Reading an Antibody Interface on an S24/S26 Family Peptidase

The surface covered by the binder is a greasy patch with a charged rim. Aromatic and aliphatic side chains from several strands form its middle, acidic and basic residues stand around them, and the flexible start of the chain lies along one side. The target is an S24/S26 family peptidase from Bacillota, and the sequence shown may be one domain of it. The binder is an antibody Fv, made of a heavy-chain variable domain (VH) and a light-chain variable domain (VL).

Target sequence: MKQTGNIEQCLKDMGFAVVPISGTSMWPLLKEGKSQVQLVSGRTKQLKKGDIVLYRRKDGTLVLHRIIKIVKNNTYLVCGDHQWKSEEQIREDQILAAAQGFFINGRYIDEKIWWYRLYQKIWNGNLTIRRCCLAFLRLTGLEKKSLK

Starting binder, VH and VL: VH: EVQLQESGPSLVKPSQTLSLTCSVTGDSVTRNVWSWIRKFPGNKLEYMGYISYKGSTYYHPSLKSRISITRDTSKNQYYLQLNSVTTEDTATYYCASTTGDVWGAGTTVTVSS VL: DIVLTQSPATLSVTPGDSVSLSCRASQSIDLILHWYQQKSHESPRLLIKYASALESGIPSRFSGSGSGTDFTLSINSVETEDFGMYFCQQIYTREFTFGGGTKLEIK

Folding the sequences together gives this model.
């Protein structure tokens, strides 16, 4: 059983997995084809605002997004870093794992490192500010250059 | 702070069962994946197996007919049983988190007549 | 099964030397490799996670590199407390195989 194989089975059997990033929803932190994320099964870590989680949507799709808000009845509001519209009513039982670290530019970055904590606070603090930042990056061409 | 402590006999006779206990403090035995690892004379490490947070187990194929890993959630302990030991099972036995960041002090077990 | 081959088996150096220890996997394991140090009469100590990430509390003179099948642990300016055994471990498959080890000893 390979860590980069069946994600669900790896998490079930070993309690952790390393998965490649697919899509652009976690840009600018995580880039398709360049970044990977280290996931730990959801019961080894208490979930909090700002955590990145792997969850299963109703249609069976696995999605990796950030917790924006914890609401009553252990439900979560999540949003990809490249987005400003949140996905509501994510239940705890839909969450398979949370990120503990990232592989960026061939290096492992622990979630506790100071610049990530700063990024997490700034980027996750206000979706309106994020929307403005994304518009600026789009207008200047920096988003397009980075996504290439 | 998570701490692991091995306990059990230091001398076991051939053909007997080796039984070791790992006591976990600072974490719940059900909230991590816990390993048994041994170091032979000659400084070779062998990964023996694990017990996952949901209780499923993995055993190294060379040991799977003889090994059992179990746990007791009320005592916050997990255990190693190794049946039908020989002198080749003489080693220092460690409990550890599967992520490798926490290790017990190790317990040396000699298999001898 | 994945076999990890560490070389050299023994490395004799003078404190202050810089050294590199090799770990080669029999098949690609991506970046999913840890490095451990074990001094005499001590438990193994995690040094490097996922090929290159320094574990908390480990001196910056230690570094790791490599991917796929070839991995290197480097020690810049070896200190007297660095002598002992060094092991790589793959966690790509659930066998969690260790390498045979490299003994770092004083010349």
């Amino acid at each position: 059983m390979k860590q980069t194989g069946n994600i669900e089975q790896c998490l079930k059997d070993m309690g952790f997995a390393v998965v490649p990033i697919s899509g652009t929803s976690m840009w600018p932190l995580l880039k398709e084809g360049k970044s990977q994320v280290q996931l730990v099964s959801g019961r080894t870590k208490q979930l909090k605002k700002g955590d990145i989680v792997l969850y299963r949507r109703k249609d069976g799709t696995l999605v990796l997004h950030r917790i924006i808000k914890i609401v009553k009845n252990n439900t979560y509001l999540v949003c990809g870093d490249h987005q400003w519209k949140s996905e509501e009513q994510i239940r705890e039982d839909q969450i398979l794992a949370a990120a503990q670290g990232f592989f960026i530019n061939g290096r492992y970055i622990d979630e506790k490192i100071w610049w990530y904590r700063l990024y997490q606070k700034i980027w996750n603090g206000n979706l309106t500010i994020r929307r403005c930042c994304l518009a600026f990056l789009r207008l200047t061409g920096l988003e397009k250059k980075s996504l290439k | 702070e998570v701490q692991l402590q091995e306990s059990g006999p230091s001398l076991v006779k051939p053909s007997q069962t080796l039984s070791l206990t790992c006591s976990v403090t600072g974490d719940s035995v059900t909230r991590n994946v816990w390993s048994w690892i041994r170091k032979f004379p000659g400084n070779k490490l062998e990964y023996m197996g694990y017990i996952s947070y949901k209780g499923s187990t993995y055993y190294h194929p060379s040991l799977k007919s003889r090994i059992s890993i179990t746990r007791d959630t009320s005592k916050n302990q997990y255990y190693l049983q190794l049946n039908s030991v020989t002198t080749e099972d003489t080693a220092t036995y460690y409990c550890a988190s599967t992520t490798g960041d926490v290790w017990g002090a190790g317990t040396t077990v000699t298999v001898s007549s | 099964d994945i076999v990890l081959t560490q070389s050299p088996a023994t490395l004799s150096v003078t404190p202050g030397d810089s050294v590199s220890l090799s770990c080669r996997a029999s098949q690609s394991i991506d970046l999913i490799l840890h490095w451990y140090q074990q001094k005499s009469h001590e438990s193994p100590r995690l040094l490097i996670k996922y090929a290159s990430a320094l574990e908390s509390g480990i001196p910056s003179r230690f570094s790791g590199s490599g991917s796929g099948t070839d991995f290197t642990l480097s020690i810049n300016s070896v200190e007297t407390e660095d002598f002992g055994m060094y092991f790589c471990q793959q966690i790509y498959t659930r066998e969690f195989t260790f390498g045979g080890g490299t003994k770092l000893e004083i010349k």

Residues are numbered sequentially along each chain as shown. The structures and binding effects described here are all computed predictions; none has been measured.

In the starting model, VL supplies most of the greasy contact. Its Leu31 and Tyr50 pack on target Phe103, its Ile32 on target Val18, and its Phe96 on target Met14 and Phe16. VL Lys49 forms a salt bridge with target Asp110. VH reaches the rim, where its Tyr50 meets target Asp13 and Met14 and its Tyr53 meets target Ser41. Each round applies one or two mutations to the parent sequence, the best design so far. A variant with stronger predicted binding becomes the new parent sequence; otherwise the parent stays.

Round 1. The mutation is VL tyrosine 50 to arginine, in CDR-L2, and predicted binding is weaker. The parent sequence is kept. Tyr50 packs on target Gln38, Phe103 and Tyr108 and hydrogen-bonds to Gln38. The model finds no reliable position for Arg50. A likely reason is that a charged, non-aromatic chain is a poor substitute for a ring lying between two target aromatics.

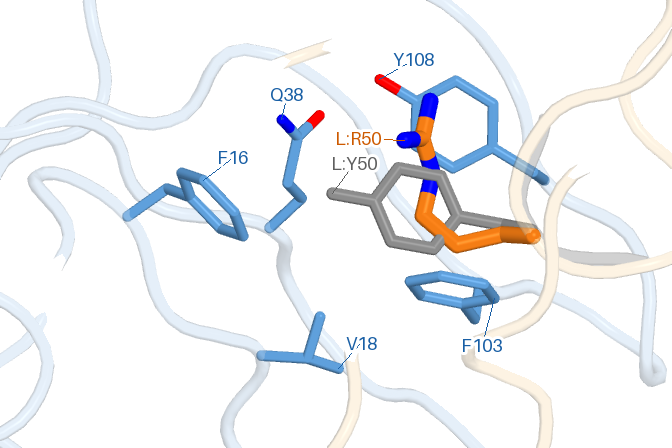
VL tyrosine 50 to arginine, laid onto the earlier design's pose, with the old side chain in gray, the new one in orange, and target Phe16, Val18, Gln38, Phe103 and Tyr108 in blue. Throughout, dashed lines are the polar contacts of just the one model drawn; the text counts only contacts that most of the models share.

Round 2. Two mutations come together: VH tyrosine 53 to arginine, in CDR-H2, and VL phenylalanine 96 to leucine, in CDR-L3. Predicted binding is weaker, so neither is carried forward. VH Tyr53 packs on and hydrogen-bonds to target Ser41, while VL Phe96 packs on target Met14 and Phe16. Neither replacement is placed with confidence. Arginine would bring positive charge to a region that holds target Arg43, and leucine gives up an aromatic ring, but the round cannot say which change matters.

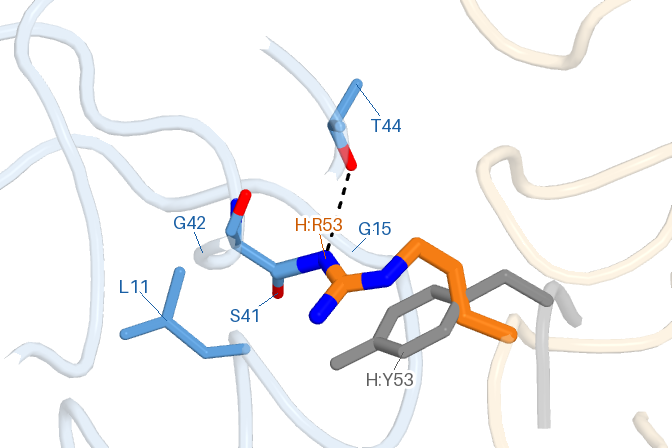
VH tyrosine 53 to arginine, shown with target Leu11, Gly15, Ser41, Gly42 and Thr44.

Round 3. With VL leucine 31 to tyrosine, in CDR-L1, the prediction is again weaker binding, and the parent sequence stands. Leu31 packs on target Phe103. The model gives Tyr31 no dependable contacts. Tyrosine is larger and carries a polar hydroxyl, so it may not fit the space that leucine fills.

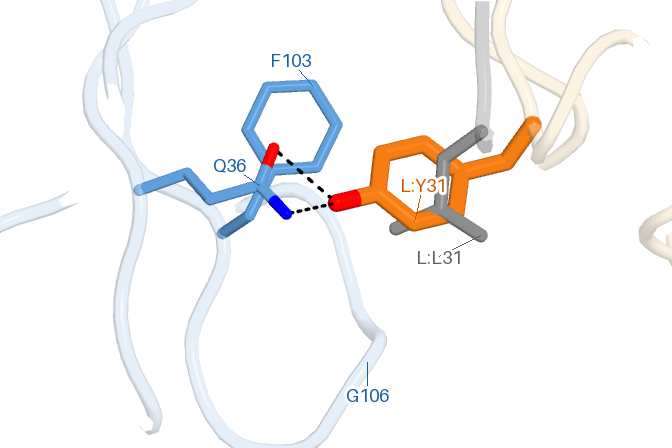
VL leucine 31 to tyrosine, shown with target Gln36, Phe103 and Gly106.

Round 4. VL threonine 93 to proline, in CDR-L3, weakens predicted binding, and the mutation is dropped. Thr93 has only a slight contact with target Met1, so little is lost from the side chain itself. Pro93 has no trustworthy placement. Proline stiffens the chain, which may disturb the loop around it, though the contacts do not show this directly.

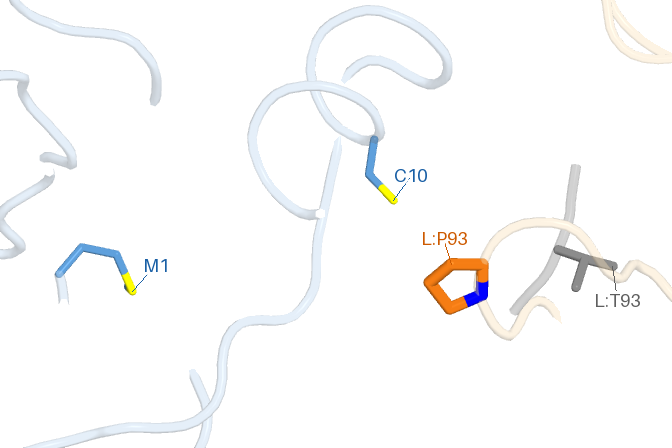
VL threonine 93 to proline, shown with target Met1 and Cys10.

Round 5. The mutation is VL aspartate 30 to glutamate, in CDR-L1. Predicted binding is stronger, and Glu30 enters the parent sequence. Asp30 grazes target Thr4 and Gln36; Glu30 keeps only a light touch on Gln36. The negative charge is unchanged and the side chain is slightly longer. Nothing in these contacts explains the gain.

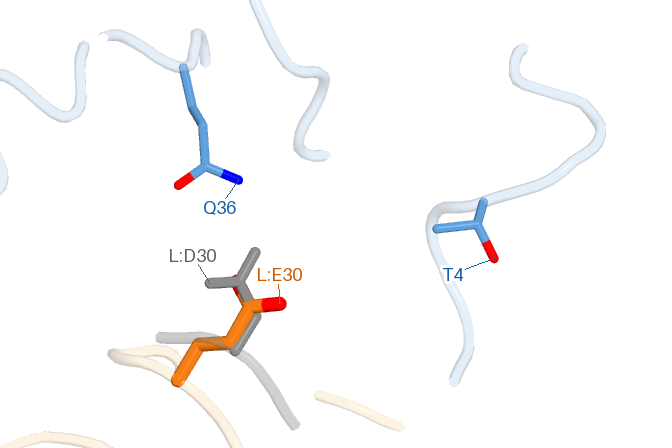
VL aspartate 30 to glutamate, shown with target Thr4 and Gln36.

Round 6. For VH aspartate 27 to asparagine, in CDR-H1, predicted binding is essentially unchanged, and the parent sequence is retained. Neither Asp27 nor Asn27 holds a steady contact with the target. Removing a negative charge here makes little predicted difference, plausibly because the side chain is not part of the working interface.

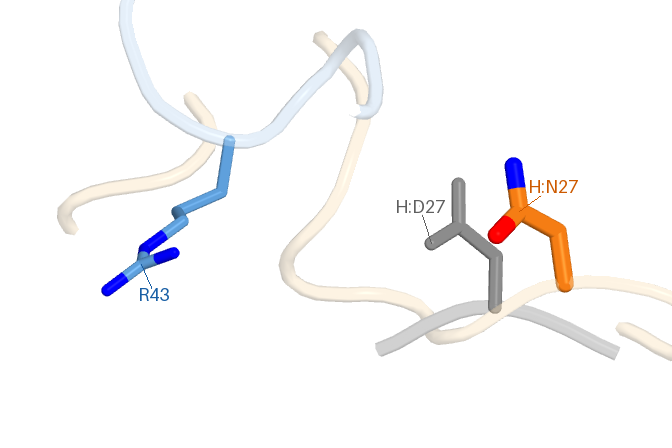
VH aspartate 27 to asparagine, shown with target Arg43.

Round 7. VH tyrosine 53 to leucine and VL serine 52 to asparagine, one in each CDR2, are made together. Predicted binding is stronger, and both join the parent sequence. VH Tyr53 packs on target Ser41; Leu53 instead lies lightly against Leu11, Lys12, Gly15 and Ser41. VL Ser52 only grazes target Tyr108, whereas Asn52 hydrogen-bonds to the backbone of Gly106 and Tyr108 and packs on Arg107. Elsewhere, VH Ser52 now packs on target Asp13 and VL Ile32 on target Gln3. Asparagine's polar amide suits exposed backbone, which may contribute, but the pair must share the credit.

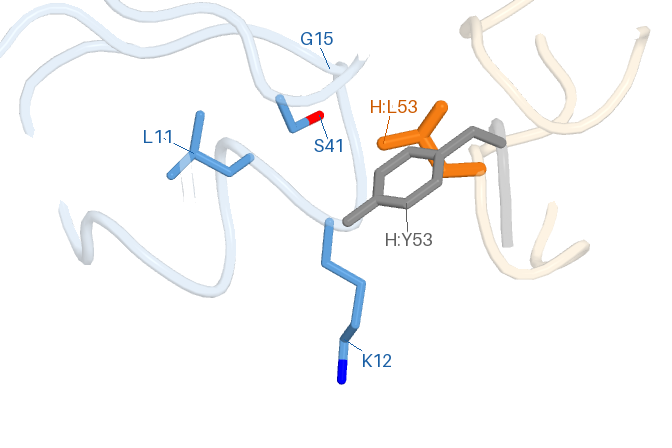
VH tyrosine 53 to leucine, shown with target Leu11, Lys12, Gly15 and Ser41.

Round 8. When VL isoleucine 91 becomes glutamine, in CDR-L3, predicted binding is weaker, and isoleucine remains in the parent sequence. Ile91 packs on target Phe16. Gln91 merely brushes Gln3 and Phe16, and VL Phe96 loses its own packing on Phe16. A new backbone-to-backbone hydrogen bond between VL Arg94 and target Met1 does not make up the difference. The likely reason is polarity: an amide is less at home than an aliphatic chain against an aromatic ring.

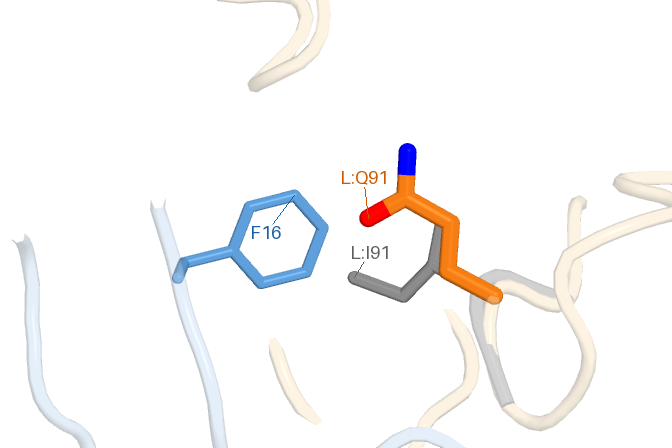
VL isoleucine 91 to glutamine, shown with target Phe16.

Round 9. This round pairs VL leucine 31 to valine with VL tyrosine 50 to phenylalanine. Predicted binding is far weaker, and the parent sequence is unchanged. Leu31 packs on target Phe103 and Gly106; the shorter Val31 keeps only Phe103. Phe50 retains the packing on Gln38, Phe103 and Tyr108 and adds Val18, but lacks tyrosine's hydroxyl. Across the interface, VH Tyr50 no longer packs on target Met14. These modest changes do not account for so large a drop, and the two mutations cannot be separated.

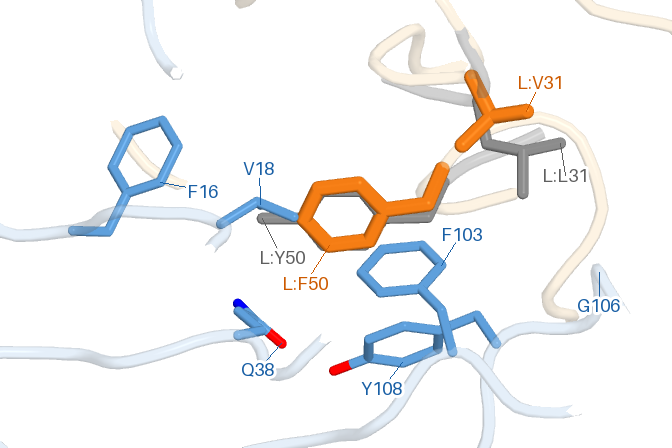
VL tyrosine 50 to phenylalanine and leucine 31 to valine, shown with target Phe16, Val18, Gln38, Phe103, Gly106 and Tyr108.

Round 10. VL alanine 53 to glycine, in CDR-L2, gives stronger predicted binding and is carried forward. Ala53 packs on target Tyr108, while Gly53 barely meets it. Nearby, VL Tyr50 gains a hydrogen bond to target Gln3, but VL Glu55 now sits close to target Asp110, which carries the same charge. Glycine's small size may let the loop settle more comfortably beside Tyr108, although the contacts give a mixed picture.

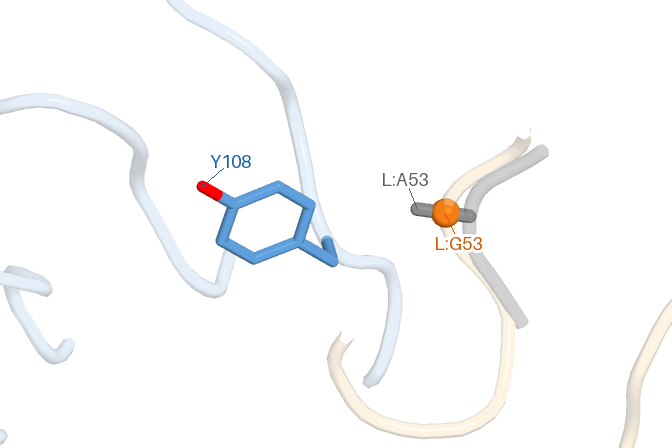
VL alanine 53 to glycine, shown with target Tyr108.

Round 11. VH threonine 98 to asparagine, in CDR-H3, leaves predicted binding about level, so threonine stays in the parent sequence. Thr98 packs on target Phe16. Asn98 keeps that packing and adds a hydrogen bond to the backbone of target Met14. An extra hydrogen bond in a model need not bring a predicted gain, and the contacts do not say why this one does not.

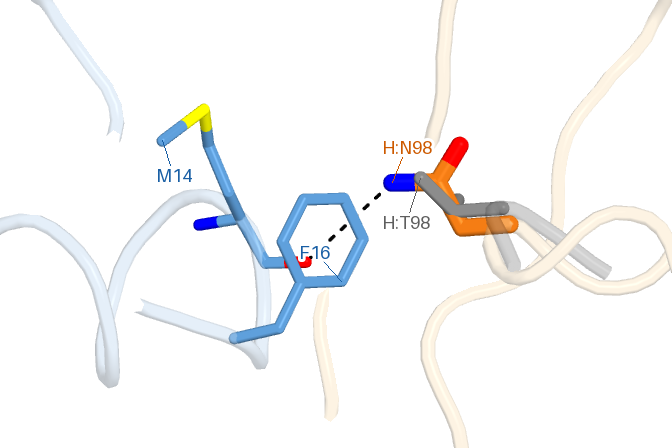
VH threonine 98 to asparagine, shown with target Met14 and Phe16.

Round 12. Two CDR-H2 mutations, VH tyrosine 50 to arginine and VH lysine 54 to glutamate, are tried together. Predicted binding is stronger, and both enter the parent sequence. Tyr50 packs on target Asp13 and Met14 and hydrogen-bonds to Asp13. Arg50 gives up Met14 but forms a salt bridge with Asp13 and hydrogen-bonds to its backbone. Lys54 sits near the like-charged target Arg43; Glu54 packs on target Lys12 instead. VH Arg31 also gains a backbone hydrogen bond to Thr44, and VH Val33 packs on Gly15. In exchange, VH Thr98 and Thr99 lose their packing on Phe16, and VL Tyr50 loses its hydrogen bond to Gln3. Better charge matching is the probable reason, but the shares of the two mutations are unknown.

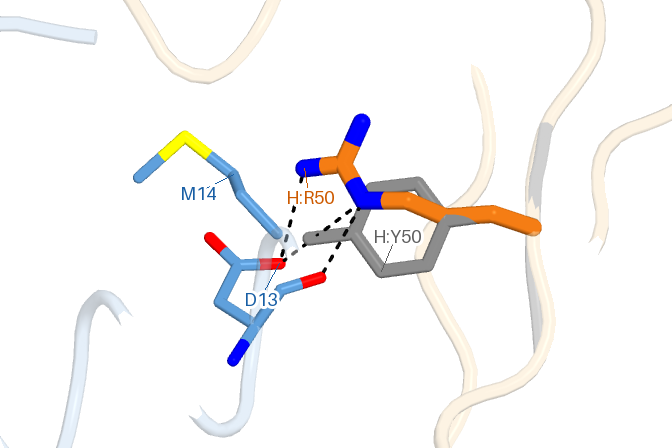
VH tyrosine 50 to arginine, shown with target Asp13 and Met14.

Round 13. VL tyrosine 50 to glycine results in weaker predicted binding, and the parent sequence keeps its tyrosine. Tyr50 packs on target Gln38, Phe103 and Tyr108; Gly50 leaves only faint contact with Phe103 and Tyr108. VL Phe96 gains packing on Phe16, but this does not offset the change. The simplest inference is that removing the whole aromatic side chain empties a well-used part of the greasy patch.

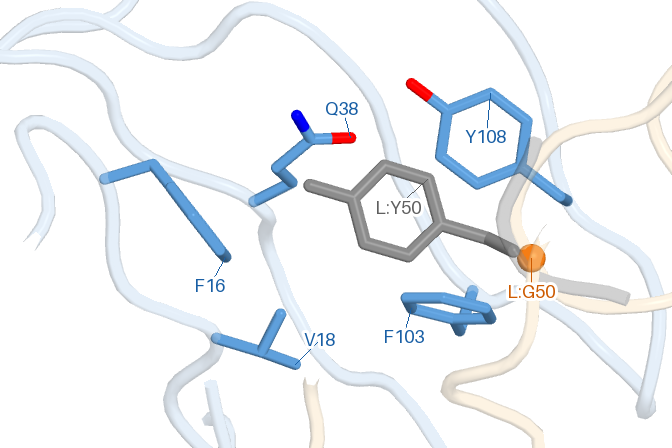
VL tyrosine 50 to glycine, shown with target Phe16, Val18, Gln38, Phe103 and Tyr108.

Round 14. Little changes in predicted binding with VH serine 56 to histidine, in CDR-H2, and the parent sequence is kept. Ser56 just reaches target Lys12, and His56 has no lasting contact. Elsewhere, VL Phe96 gains packing on Phe16 while VH Val33 loses its packing on Gly15. The site seems to lie at the margin of the interface, where side-chain identity counts for little.

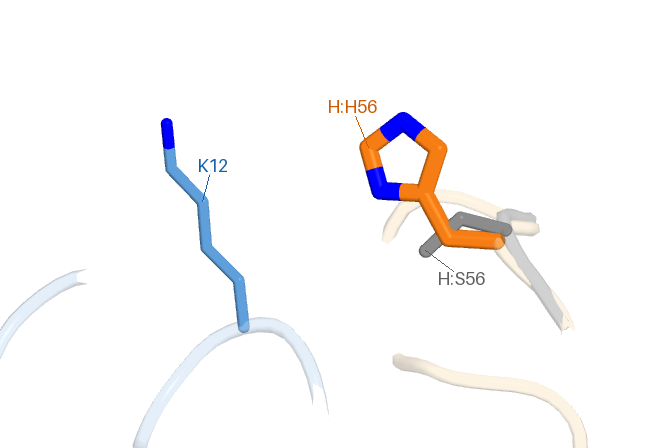
VH serine 56 to histidine, shown with target Lys12.

Round 15. Changing VL glycine 53 to leucine makes predicted binding weaker, and glycine stays. Gly53 barely meets target Tyr108, whereas Leu53 packs on both Tyr108 and Asp110, and VL Leu31 adds packing on Arg107. Yet VH loses three contacts: the Arg31 backbone hydrogen bond to Thr44, Val33 on Gly15, and Leu53 on Ser41. Leucine's bulk may shift the two domains on the target, so more local contact comes at a cost elsewhere.

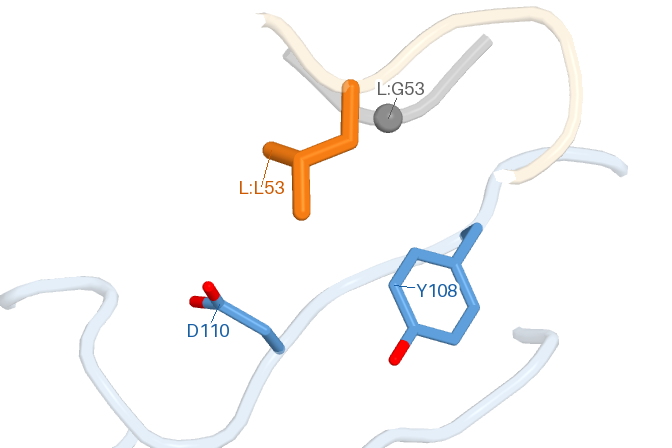
VL glycine 53 to leucine, shown with target Tyr108 and Asp110.

Round 16. VL asparagine 52 to serine restores the starting residue, and predicted binding hardly moves, so the parent sequence keeps asparagine. Asn52 hydrogen-bonds to the backbone of target Gly106 and Tyr108 and packs on Arg107. Ser52 retains only the hydrogen bond to the Tyr108 backbone. Both side chains are small and polar, and that shared character may be enough here.

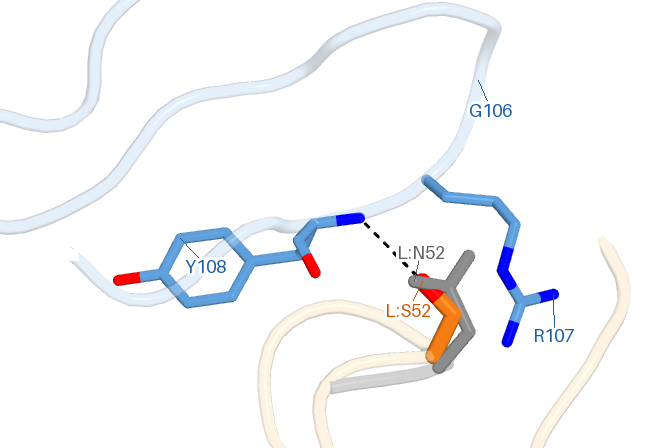
VL asparagine 52 to serine, shown with target Gly106, Arg107 and Tyr108.

Round 17. The mutation is VH tyrosine 58 to phenylalanine, in CDR-H2; predicted binding is about the same, and the parent sequence is not replaced. Tyr58 and Phe58 each make only slight contact with target Asp13. The hydroxyl that is removed appears to do little at this edge of the interface.

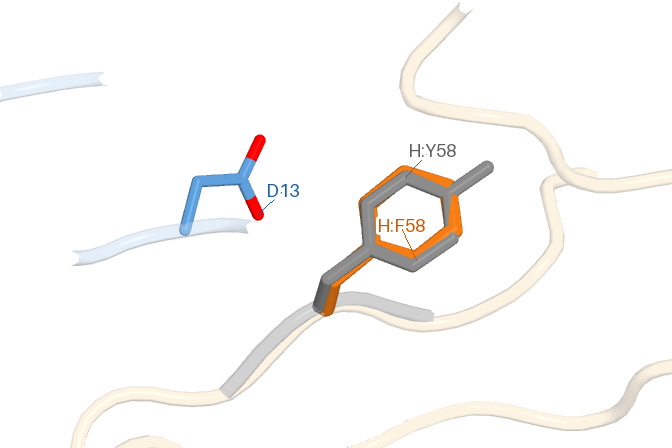
VH tyrosine 58 to phenylalanine, shown with target Asp13.

The overall best is the design from Round 12. It differs from the start by VH Arg50, Leu53 and Glu54 and by VL Glu30, Asn52 and Gly53, and its predicted binding is far stronger than that of the starting design.

Final binder, VH and VL: VH: EVQLQESGPSLVKPSQTLSLTCSVTGDSVTRNVWSWIRKFPGNKLEYMGRISLEGSTYYHPSLKSRISITRDTSKNQYYLQLNSVTTEDTATYYCASTTGDVWGAGTTVTVSS VL: DIVLTQSPATLSVTPGDSVSLSCRASQSIELILHWYQQKSHESPRLLIKYANGLESGIPSRFSGSGSGTDFTLSINSVETEDFGMYFCQQIYTREFTFGGGTKLEIK

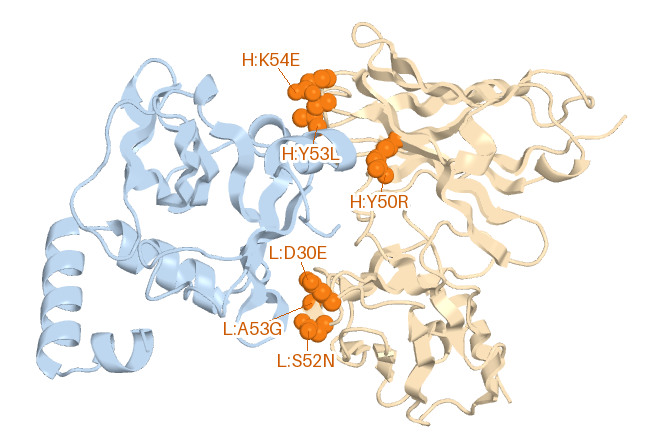
The whole final complex, with the target in pale blue, the binder in pale orange, and the side chains that differ from the start as orange spheres.

What this target wants from a binder, as far as the predictions show, is a greasy VL center and a charge-matched VH edge. At VL 50 they favor tyrosine, which packs among target Gln38, Phe103 and Tyr108. Arginine and glycine each weaken predicted binding there, while phenylalanine is tried only alongside a change at VL 31. At VL 31 leucine is favored over tyrosine; valine is untested alone. VL 91 calls for an aliphatic side chain against target Phe16, and glutamine is a poor exchange. Phenylalanine at VL 96 packs on target Met14 in the final model, but its replacement by leucine is never isolated.

Beside target Tyr108, VL 53 should stay very small: glycine is predicted to do better than alanine, and leucine worse than glycine. VL 52 accepts either asparagine or serine. Glutamate is preferred to aspartate at VL 30 for reasons the contacts leave open, and proline at VL 93 is best avoided.

On the VH side, the predictions favor arginine at 50, facing target Asp13, together with glutamate at 54, near target Lys12, though only as a pair. Leucine at VH 53 belongs to a favorable pair and arginine to an unfavorable one, so the preference for an uncharged residue there is tentative. VH 27, 56, 58 and 98 tolerate the mutations tried and offer little predicted leverage. The broad guidance is to keep the greasy center filled, match charges at the rim, and avoid bulk where the VL loop passes Tyr108. Counting contacts alone is not enough, since some variants gain them without any predicted benefit.